The target was a metal ABC transporter ATPase from Burkholderiaceae: MGVGMQIAYLGFAGSAALEAEAGAQLVRLDRFRALISGCHLAIEALHTGNGRRAYDVRLDLITRGNELRPVQRCVGEDAKEAMCRAFTEAERALLALQNGQGKGTAATSPALEPGPHAHH

The starting antibody Fv, numbered sequentially along each chain, was: VH: QVQLVQSGAEVKKPGASVKVSCKASGYTFTDYSMHWVRQAPGQGLEWMGYILTDSSLFKYAQNFQDRVTMTRDTSISTAYMELSRLRSDDTAVYYCARGYKDYPYAYFLIYWGQGTTVTVSS VL: DIVMSQSPSSLSASVGDRVTITCKSSQSLYLDFYNKHLLAWYQQKPGKSPKLLIYWATTRASGVPDRFSGSGSGTDFTLTISSLQPEDFATYYCQQTKDGSTFGQGTKLEIK

In silico complex, binder last:
Amino acid sequence: MGVGMQIAYLGFAGSAALEAEAGAQLVRLDRFRALISGCHLAIEALHTGNGRRAYDVRLDLITRGNELRPVQRCVGEDAKEAMCRAFTEAERALLALQNGQGKGTAATSPALEPGPHAHH
Amino acid sequence: QVQLVQSGAEVKKPGASVKVSCKASGYTFTDYSMHWVRQAPGQGLEWMGYILTDSSLFKYAQNFQDRVTMTRDTSISTAYMELSRLRSDDTAVYYCARGYKDYPYAYFLIYWGQGTTVTVSS
Amino acid sequence: DIVMSQSPSSLSASVGDRVTITCKSSQSLYLDFYNKHLLAWYQQKPGKSPKLLIYWATTRASGVPDRFSGSGSGTDFTLTISSLQPEDFATYYCQQTKDGSTFGQGTKLEIK
């Protein structure tokens, strides 16, 4: 049973090239299919101070218990590069869980369904 | 505890610019986004845009694209909003508000500054 | 750009009444991979900054009394106060967060 993906483009229409890159990146997560069933990928269009387009790439992993676990978001002017970094962070987090660094706690994140009192 | 303290009231003439500051304390400044929202007298809330405080990337509301600039100085945990070419209908209270960074798709605003009154009159 | 419309613009009611305020968006606010609507409700009292009441259309923020509830889907949303209290005198705003952000124009609630 493979790892599924849903993609949202926020503030722009996306592209076939981004869809293809997302599919290629998703293959990296297949070896973790015992831990996760899928992921949510959101890409938001932003701007730099010099007016160039930039992208905020957000990746949430879906555990086999249907819990969302956010991965550290990645920003950059190259959406494919930012996406690649987001999947690298996901692999790092999942590898740590597989090697027992998260053992005894489900692959939970404290902010998967944030309330207004999740403060620092 | 989280606090957002804004600069004091401003009186400006049409055509001028105003720069409002918002100093954050009680949290790691670069872990959250900063939004700007204004409210004209007797009117509703109007979202102006936000800035990511770690990268300085931003998104502005369409109505302000040409006139607003959002910046920050991480060394003093302070966000700034500058509105140029002021006109009388820019008279409003301007708020900063902290947005979540960890929820990638939603910018719900829990902590707000006290507001800065900007009056534009000839 | 997503336009938000609230109704009514003002409302008078008595303590104990059930009050509803509606909000309509020009586009669906649904985000299917979270199964959530990207809509919030705020309360603002005179001279004060806004306070978040409801997020994701239906989830009460911490510390918000049970009498406040949110409902709706797609483009049509409702804030309900099930038994109005004197401290609920305020202006209420909806907010979309799907494409940038847009607030409704507000509903002023006056207690008789």

All structures and binding outcomes described here were predicted computationally, not measured.

The first trial made the substitution VH F58I. The phenylalanine had rested against target His47, Thr48 and Gly49 and shared a main-chain hydrogen bond with His47. Predicted affinity was much higher, and the substitution was kept. Isoleucine preserved the hydrogen bond but packed only against His47. Elsewhere, VL Phe33 gained contact with target Ile7, while backbone hydrogen bonds from VH Lys101 and VL Phe33 disappeared. These contacts did not explain so large a gain.

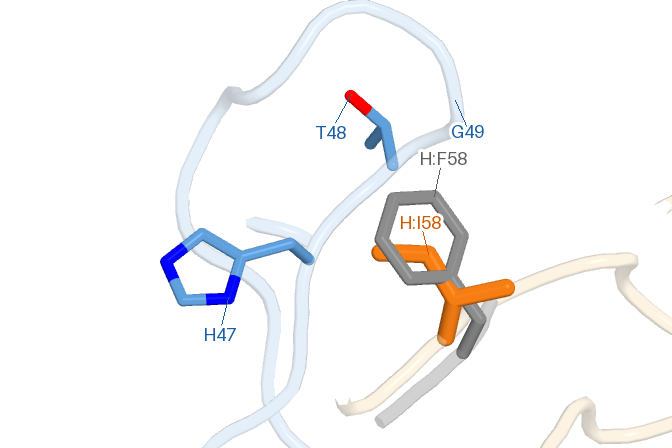
VH F58I is shown with the old side chain in gray, the new one in orange, and target His47, Thr48 and Gly49 in blue. Here and below, any dashes link polar atoms that lie close in one sampled model; a bond that most other predictions lack is treated as absent in the text.

VH L57A shortened a leucine that lay among target Leu46, Thr48, Ala54 and Val75. Predicted affinity was lower than for the best design so far, so leucine stayed. Alanine reached only Leu46, the binder shifted, and VH Asp54 lost its salt bridge to target Arg73. A methyl group was probably too small to cover this largely nonpolar patch.

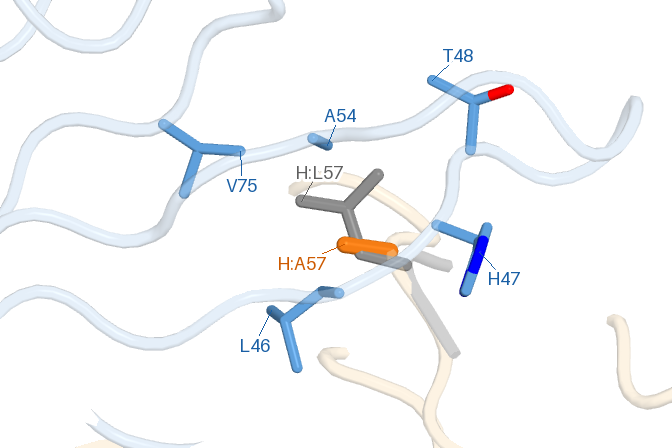
VH L57A is shown with target Leu46, Thr48, Ala54 and Val75.

VH Y50W replaced a tyrosine that hydrogen-bonded to target Glu44 and leaned on Leu46. The variant had lower predicted affinity and was dropped. Tryptophan retained the Leu46 contact but not the hydrogen bond, suggesting that the tyrosine hydroxyl was a useful partner for the carboxylate.

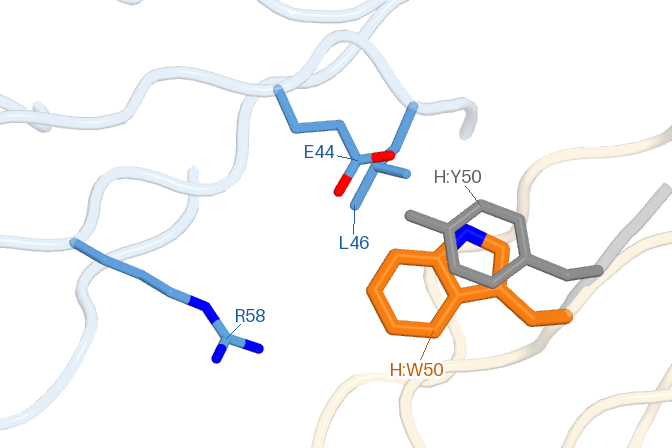
VH Y50W is shown with target Glu44, Leu46 and Arg58.

VH L57Q returned to the leucine contacting target Leu46, Thr48, Ala54 and Val75. Predicted affinity was much lower, and leucine was retained. The complex could not be modelled reliably, so no new contacts could be assigned. A polar amide plausibly made a poor match for a surface suited to a hydrocarbon side chain.

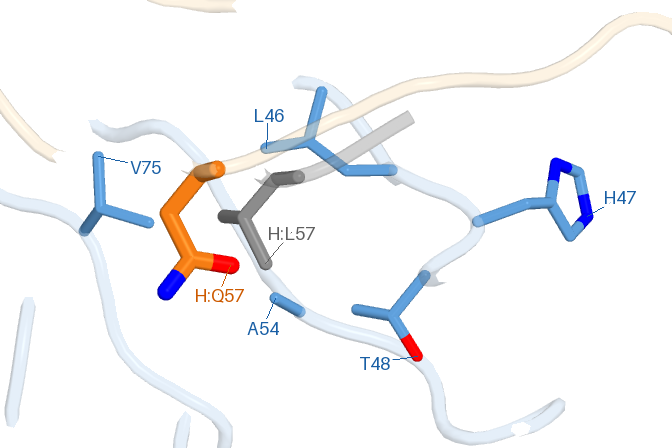
VH L57Q is shown with target Leu46, Thr48, Ala54 and Val75.

VH K59W removed a lysine that donated a hydrogen bond to the backbone of target Ala45. This gave much lower predicted affinity and was not carried forward. No dependable binding geometry emerged. Loss of the hydrogen bond or the bulk of the indole may have been responsible.

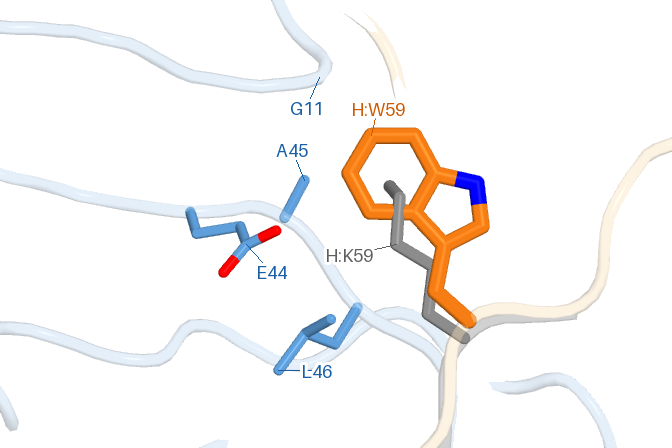
VH K59W is shown with target Gly11, Glu44, Ala45 and Leu46.

VH Y100L/K101W changed adjacent CDR-H3 residues. The tyrosine had lain against target Gly115 and Pro116, whereas the lysine only grazed Arg58. Predicted affinity was higher, and both substitutions entered the best design so far. In the shifted complex, VH Leu100 had no stable target contact and VH Trp101 rested on target Pro110. The VH Asp102 backbone gained a hydrogen bond to target Arg58, and VH Tyr103 left target Leu10 to pack against Arg58 and hydrogen-bond to Asp60. Aromatic packing against proline and the resettled loop may both have helped, but neither substitution could be credited alone.

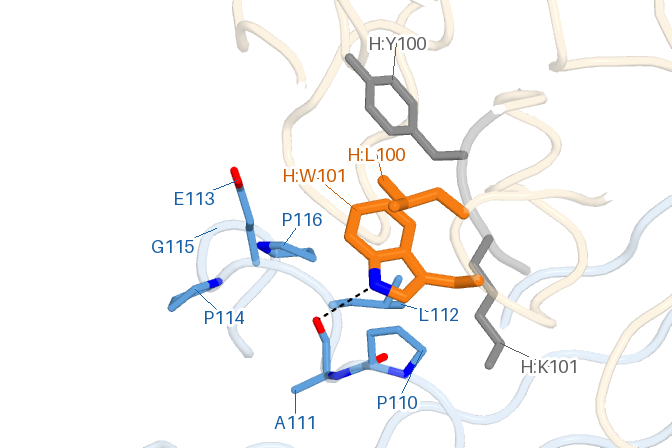
VH Y100L/K101W is shown with the target segment from Pro110 to Pro116.

VL Y55K altered a framework tyrosine that had no persistent target contact in the best design so far. Predicted affinity came out lower, and tyrosine remained. Lysine found no steady partner either, but the binder moved and VH Tyr103 lost its interactions with target Arg58 and Asp60. The effect was probably indirect, perhaps through support of CDR-H3.

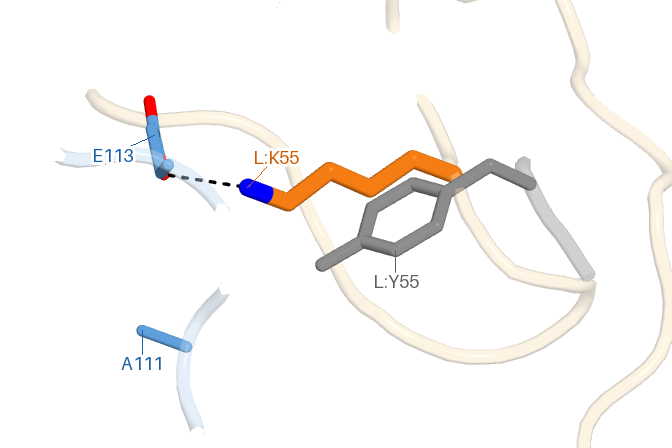
VL Y55K is shown with target Ala111 and Glu113.

VL Y34Q replaced a CDR-L1 tyrosine that sat against target Leu112. With lower predicted affinity, the variant was set aside. Glutamine only brushed target His40, Asp60 and Leu68, and as the binder shifted, VL Phe33 lost contact with target Leu41 and Ala42. The ring likely supplied nonpolar packing that a flexible polar side chain could not.

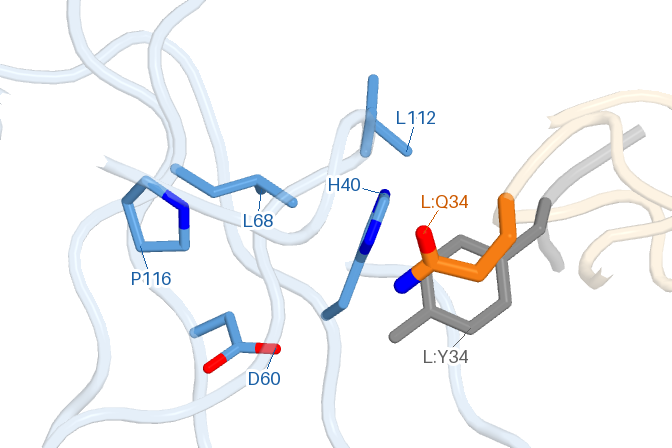
VL Y34Q is shown with target His40, Asp60, Leu68 and Leu112.

The next trial, VH W101T/VL Y34Q, exchanged the aromatic residues touching target Pro110 and Leu112, respectively. Predicted affinity was lower, and neither substitution was kept. Threonine made only glancing contact with target Ala118, as did glutamine with His40, Leu68 and His119. The binder moved, and VH Pro104 parted from target Leu10. Reduced aromatic packing was a likely cause, but because VL Y34Q was unfavorable alone, the contribution of VH W101T remained unclear.

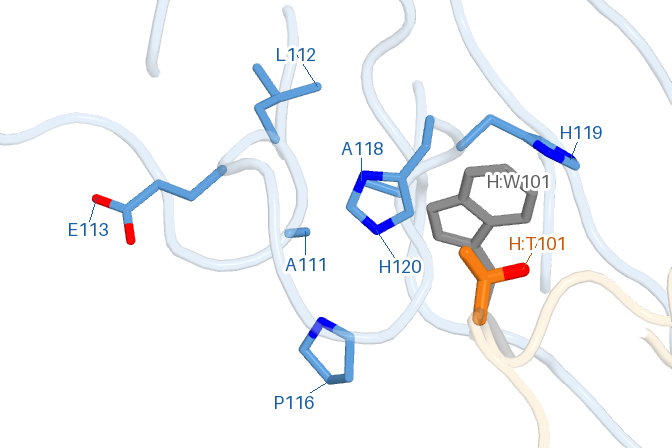
VH W101T is shown with nearby target residues, including Leu112, Pro116, Ala118 and His119.

VL F33M changed a phenylalanine that spanned target Gln6, Ile7, Ala8, His40, Leu41 and Ala42. Predicted affinity was essentially unchanged, and phenylalanine was retained. Methionine still covered Ile7, Ala8, His40 and Leu41, suggesting that hydrophobic bulk mattered more here than aromaticity.

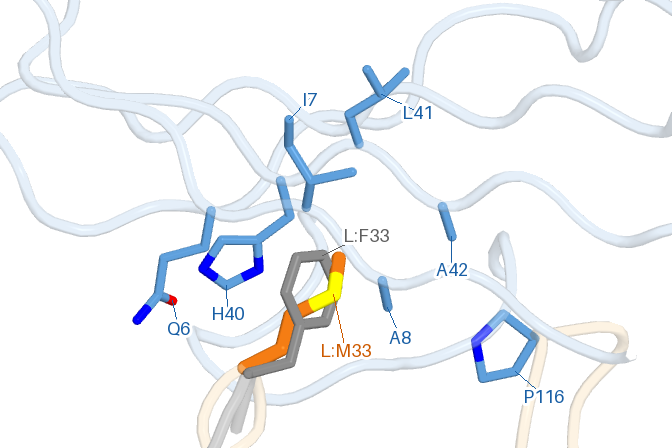
VL F33M is shown with target Gln6 to Ala8 and His40 to Ala42.

VH D102T replaced an aspartate that formed salt bridges with target Arg58 and Arg73 and hydrogen-bonded to Arg58 through its backbone. The result was lower predicted affinity, so aspartate stayed. Threonine kept only the backbone bond, and in the shifted complex VH Tyr103 and Pro104 lost packing against target Asp60 and Leu10, respectively. The paired arginines probably favored a negative charge here.

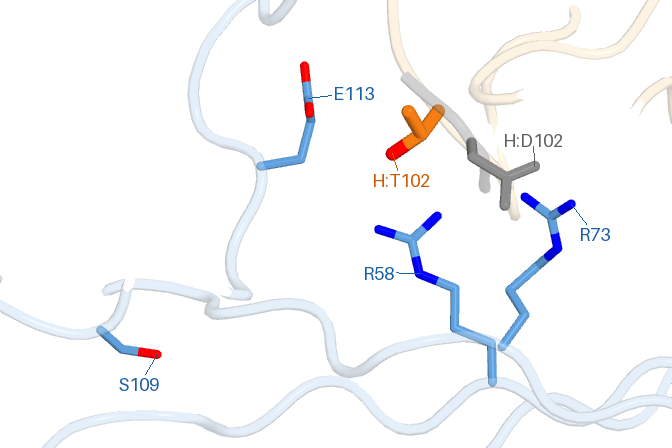
VH D102T is shown with target Arg58, Arg73, Ser109 and Glu113.

VH L57Y put an aromatic ring in place of the leucine covering target Leu46, Thr48, Ala54 and Val75. Predicted affinity was lower, and the substitution was discarded. Tyrosine touched the same residues plus Gly76, but the binder moved. Although VL Tyr34 gained contacts, VH Ile58, Trp101 and Tyr103 lost packing against target His47, Pro110 and Arg58, respectively. Together with the alanine and glutamine results, this suggested a site best fitted by a medium-sized aliphatic residue.

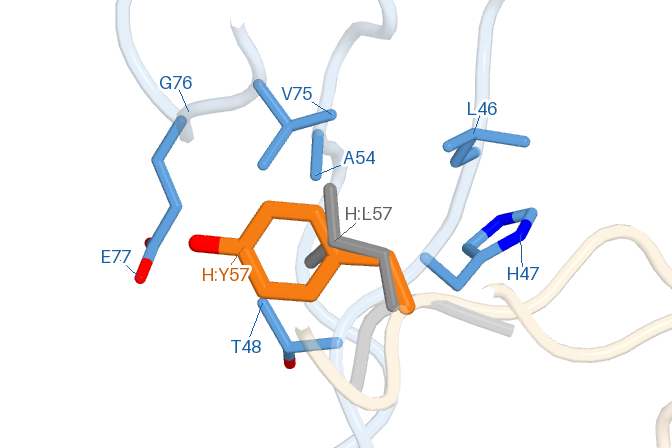
VH L57Y is shown with target Leu46, Thr48, Ala54, Val75 and Gly76.

VH Y107R exchanged a tyrosine that hydrogen-bonded to target Glu44. Higher predicted affinity made this the best design so far. Arginine formed a salt bridge with Glu44, although it also approached the positively charged target Arg73. VH Ile58 gained contact with target Thr48 and VL Tyr34 with target Leu68, while VL Phe33 lost contact with target Ala42. The new ion pair apparently outweighed any repulsion.

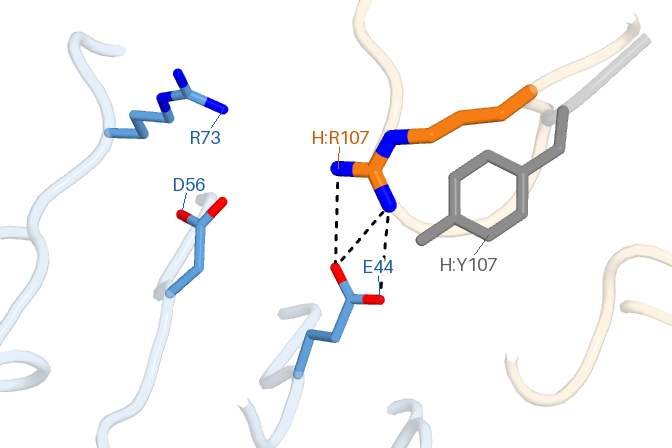
VH Y107R is shown with target Glu44, Asp56 and Arg73.

VL Y34K replaced the tyrosine that by then hydrogen-bonded to target Asp60 and lay against Leu68 and Leu112. Predicted affinity was lower, and tyrosine was kept. Lysine merely skimmed target Leu68 and Pro114 and formed no salt bridge with Asp60. The binder shifted, costing VH Asp31, VH Tyr103 and VL Phe33 some packing. As with glutamine, a flexible polar side chain seemed unable to stand in for the ring.

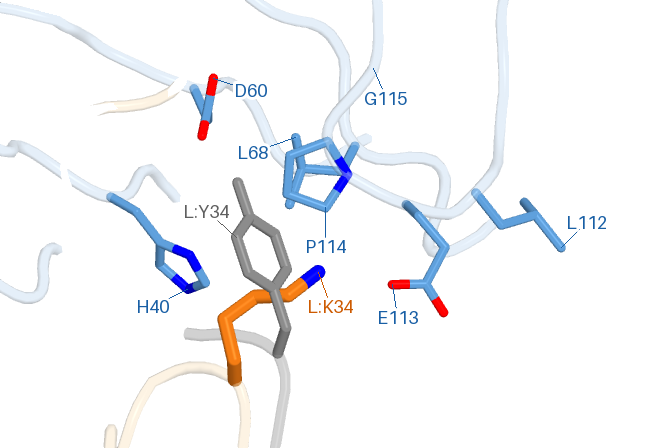
VL Y34K is shown with target Asp60, Leu68, Leu112 and Pro114.

The best design overall carried VH F58I/Y100L/K101W/Y107R with VL unchanged, and had a confidently modelled interface and much higher predicted affinity than the start: VH: QVQLVQSGAEVKKPGASVKVSCKASGYTFTDYSMHWVRQAPGQGLEWMGYILTDSSLIKYAQNFQDRVTMTRDTSISTAYMELSRLRSDDTAVYYCARGLWDYPYARFLIYWGQGTTVTVSS VL: DIVMSQSPSSLSASVGDRVTITCKSSQSLYLDFYNKHLLAWYQQKPGKSPKLLIYWATTRASGVPDRFSGSGSGTDFTLTISSLQPEDFATYYCQQTKDGSTFGQGTKLEIK

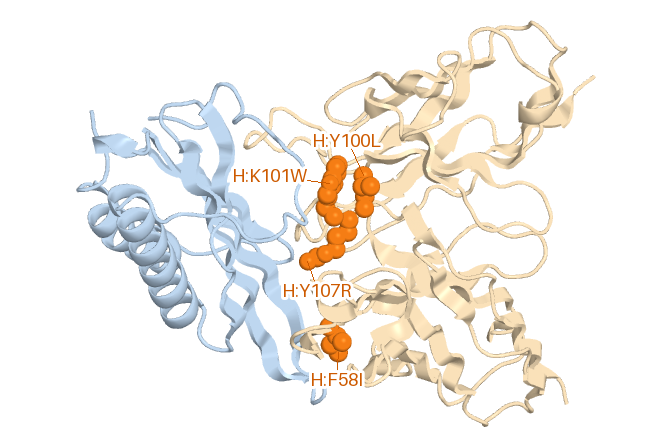
The final complex is shown with the target in pale blue, the binder in pale orange and the substituted side chains as orange spheres.

Against this target, the predictions favored well-fitted nonpolar packing around complementary charges. The patch around target Leu46 and His47 was best served by leucine at VH 57 and isoleucine at VH 58. Target Glu44 favored tyrosine at VH 50 and arginine at VH 107, while target Arg58 and Arg73 favored aspartate at VH 102. Tryptophan at VH 101, introduced together with VH Leu100, covered target Thr108 to Pro110. VL 33 accepted either phenylalanine or methionine, whereas VL 34 favored tyrosine beside target Asp60, Leu68 and Leu112. The predictions argued against small, polar or aromatic residues at VH 57, tryptophan at VH 50 or 59, loss of the charge at VH 102, flexible polar residues at VL 34, and lysine in place of the framework VL Tyr55.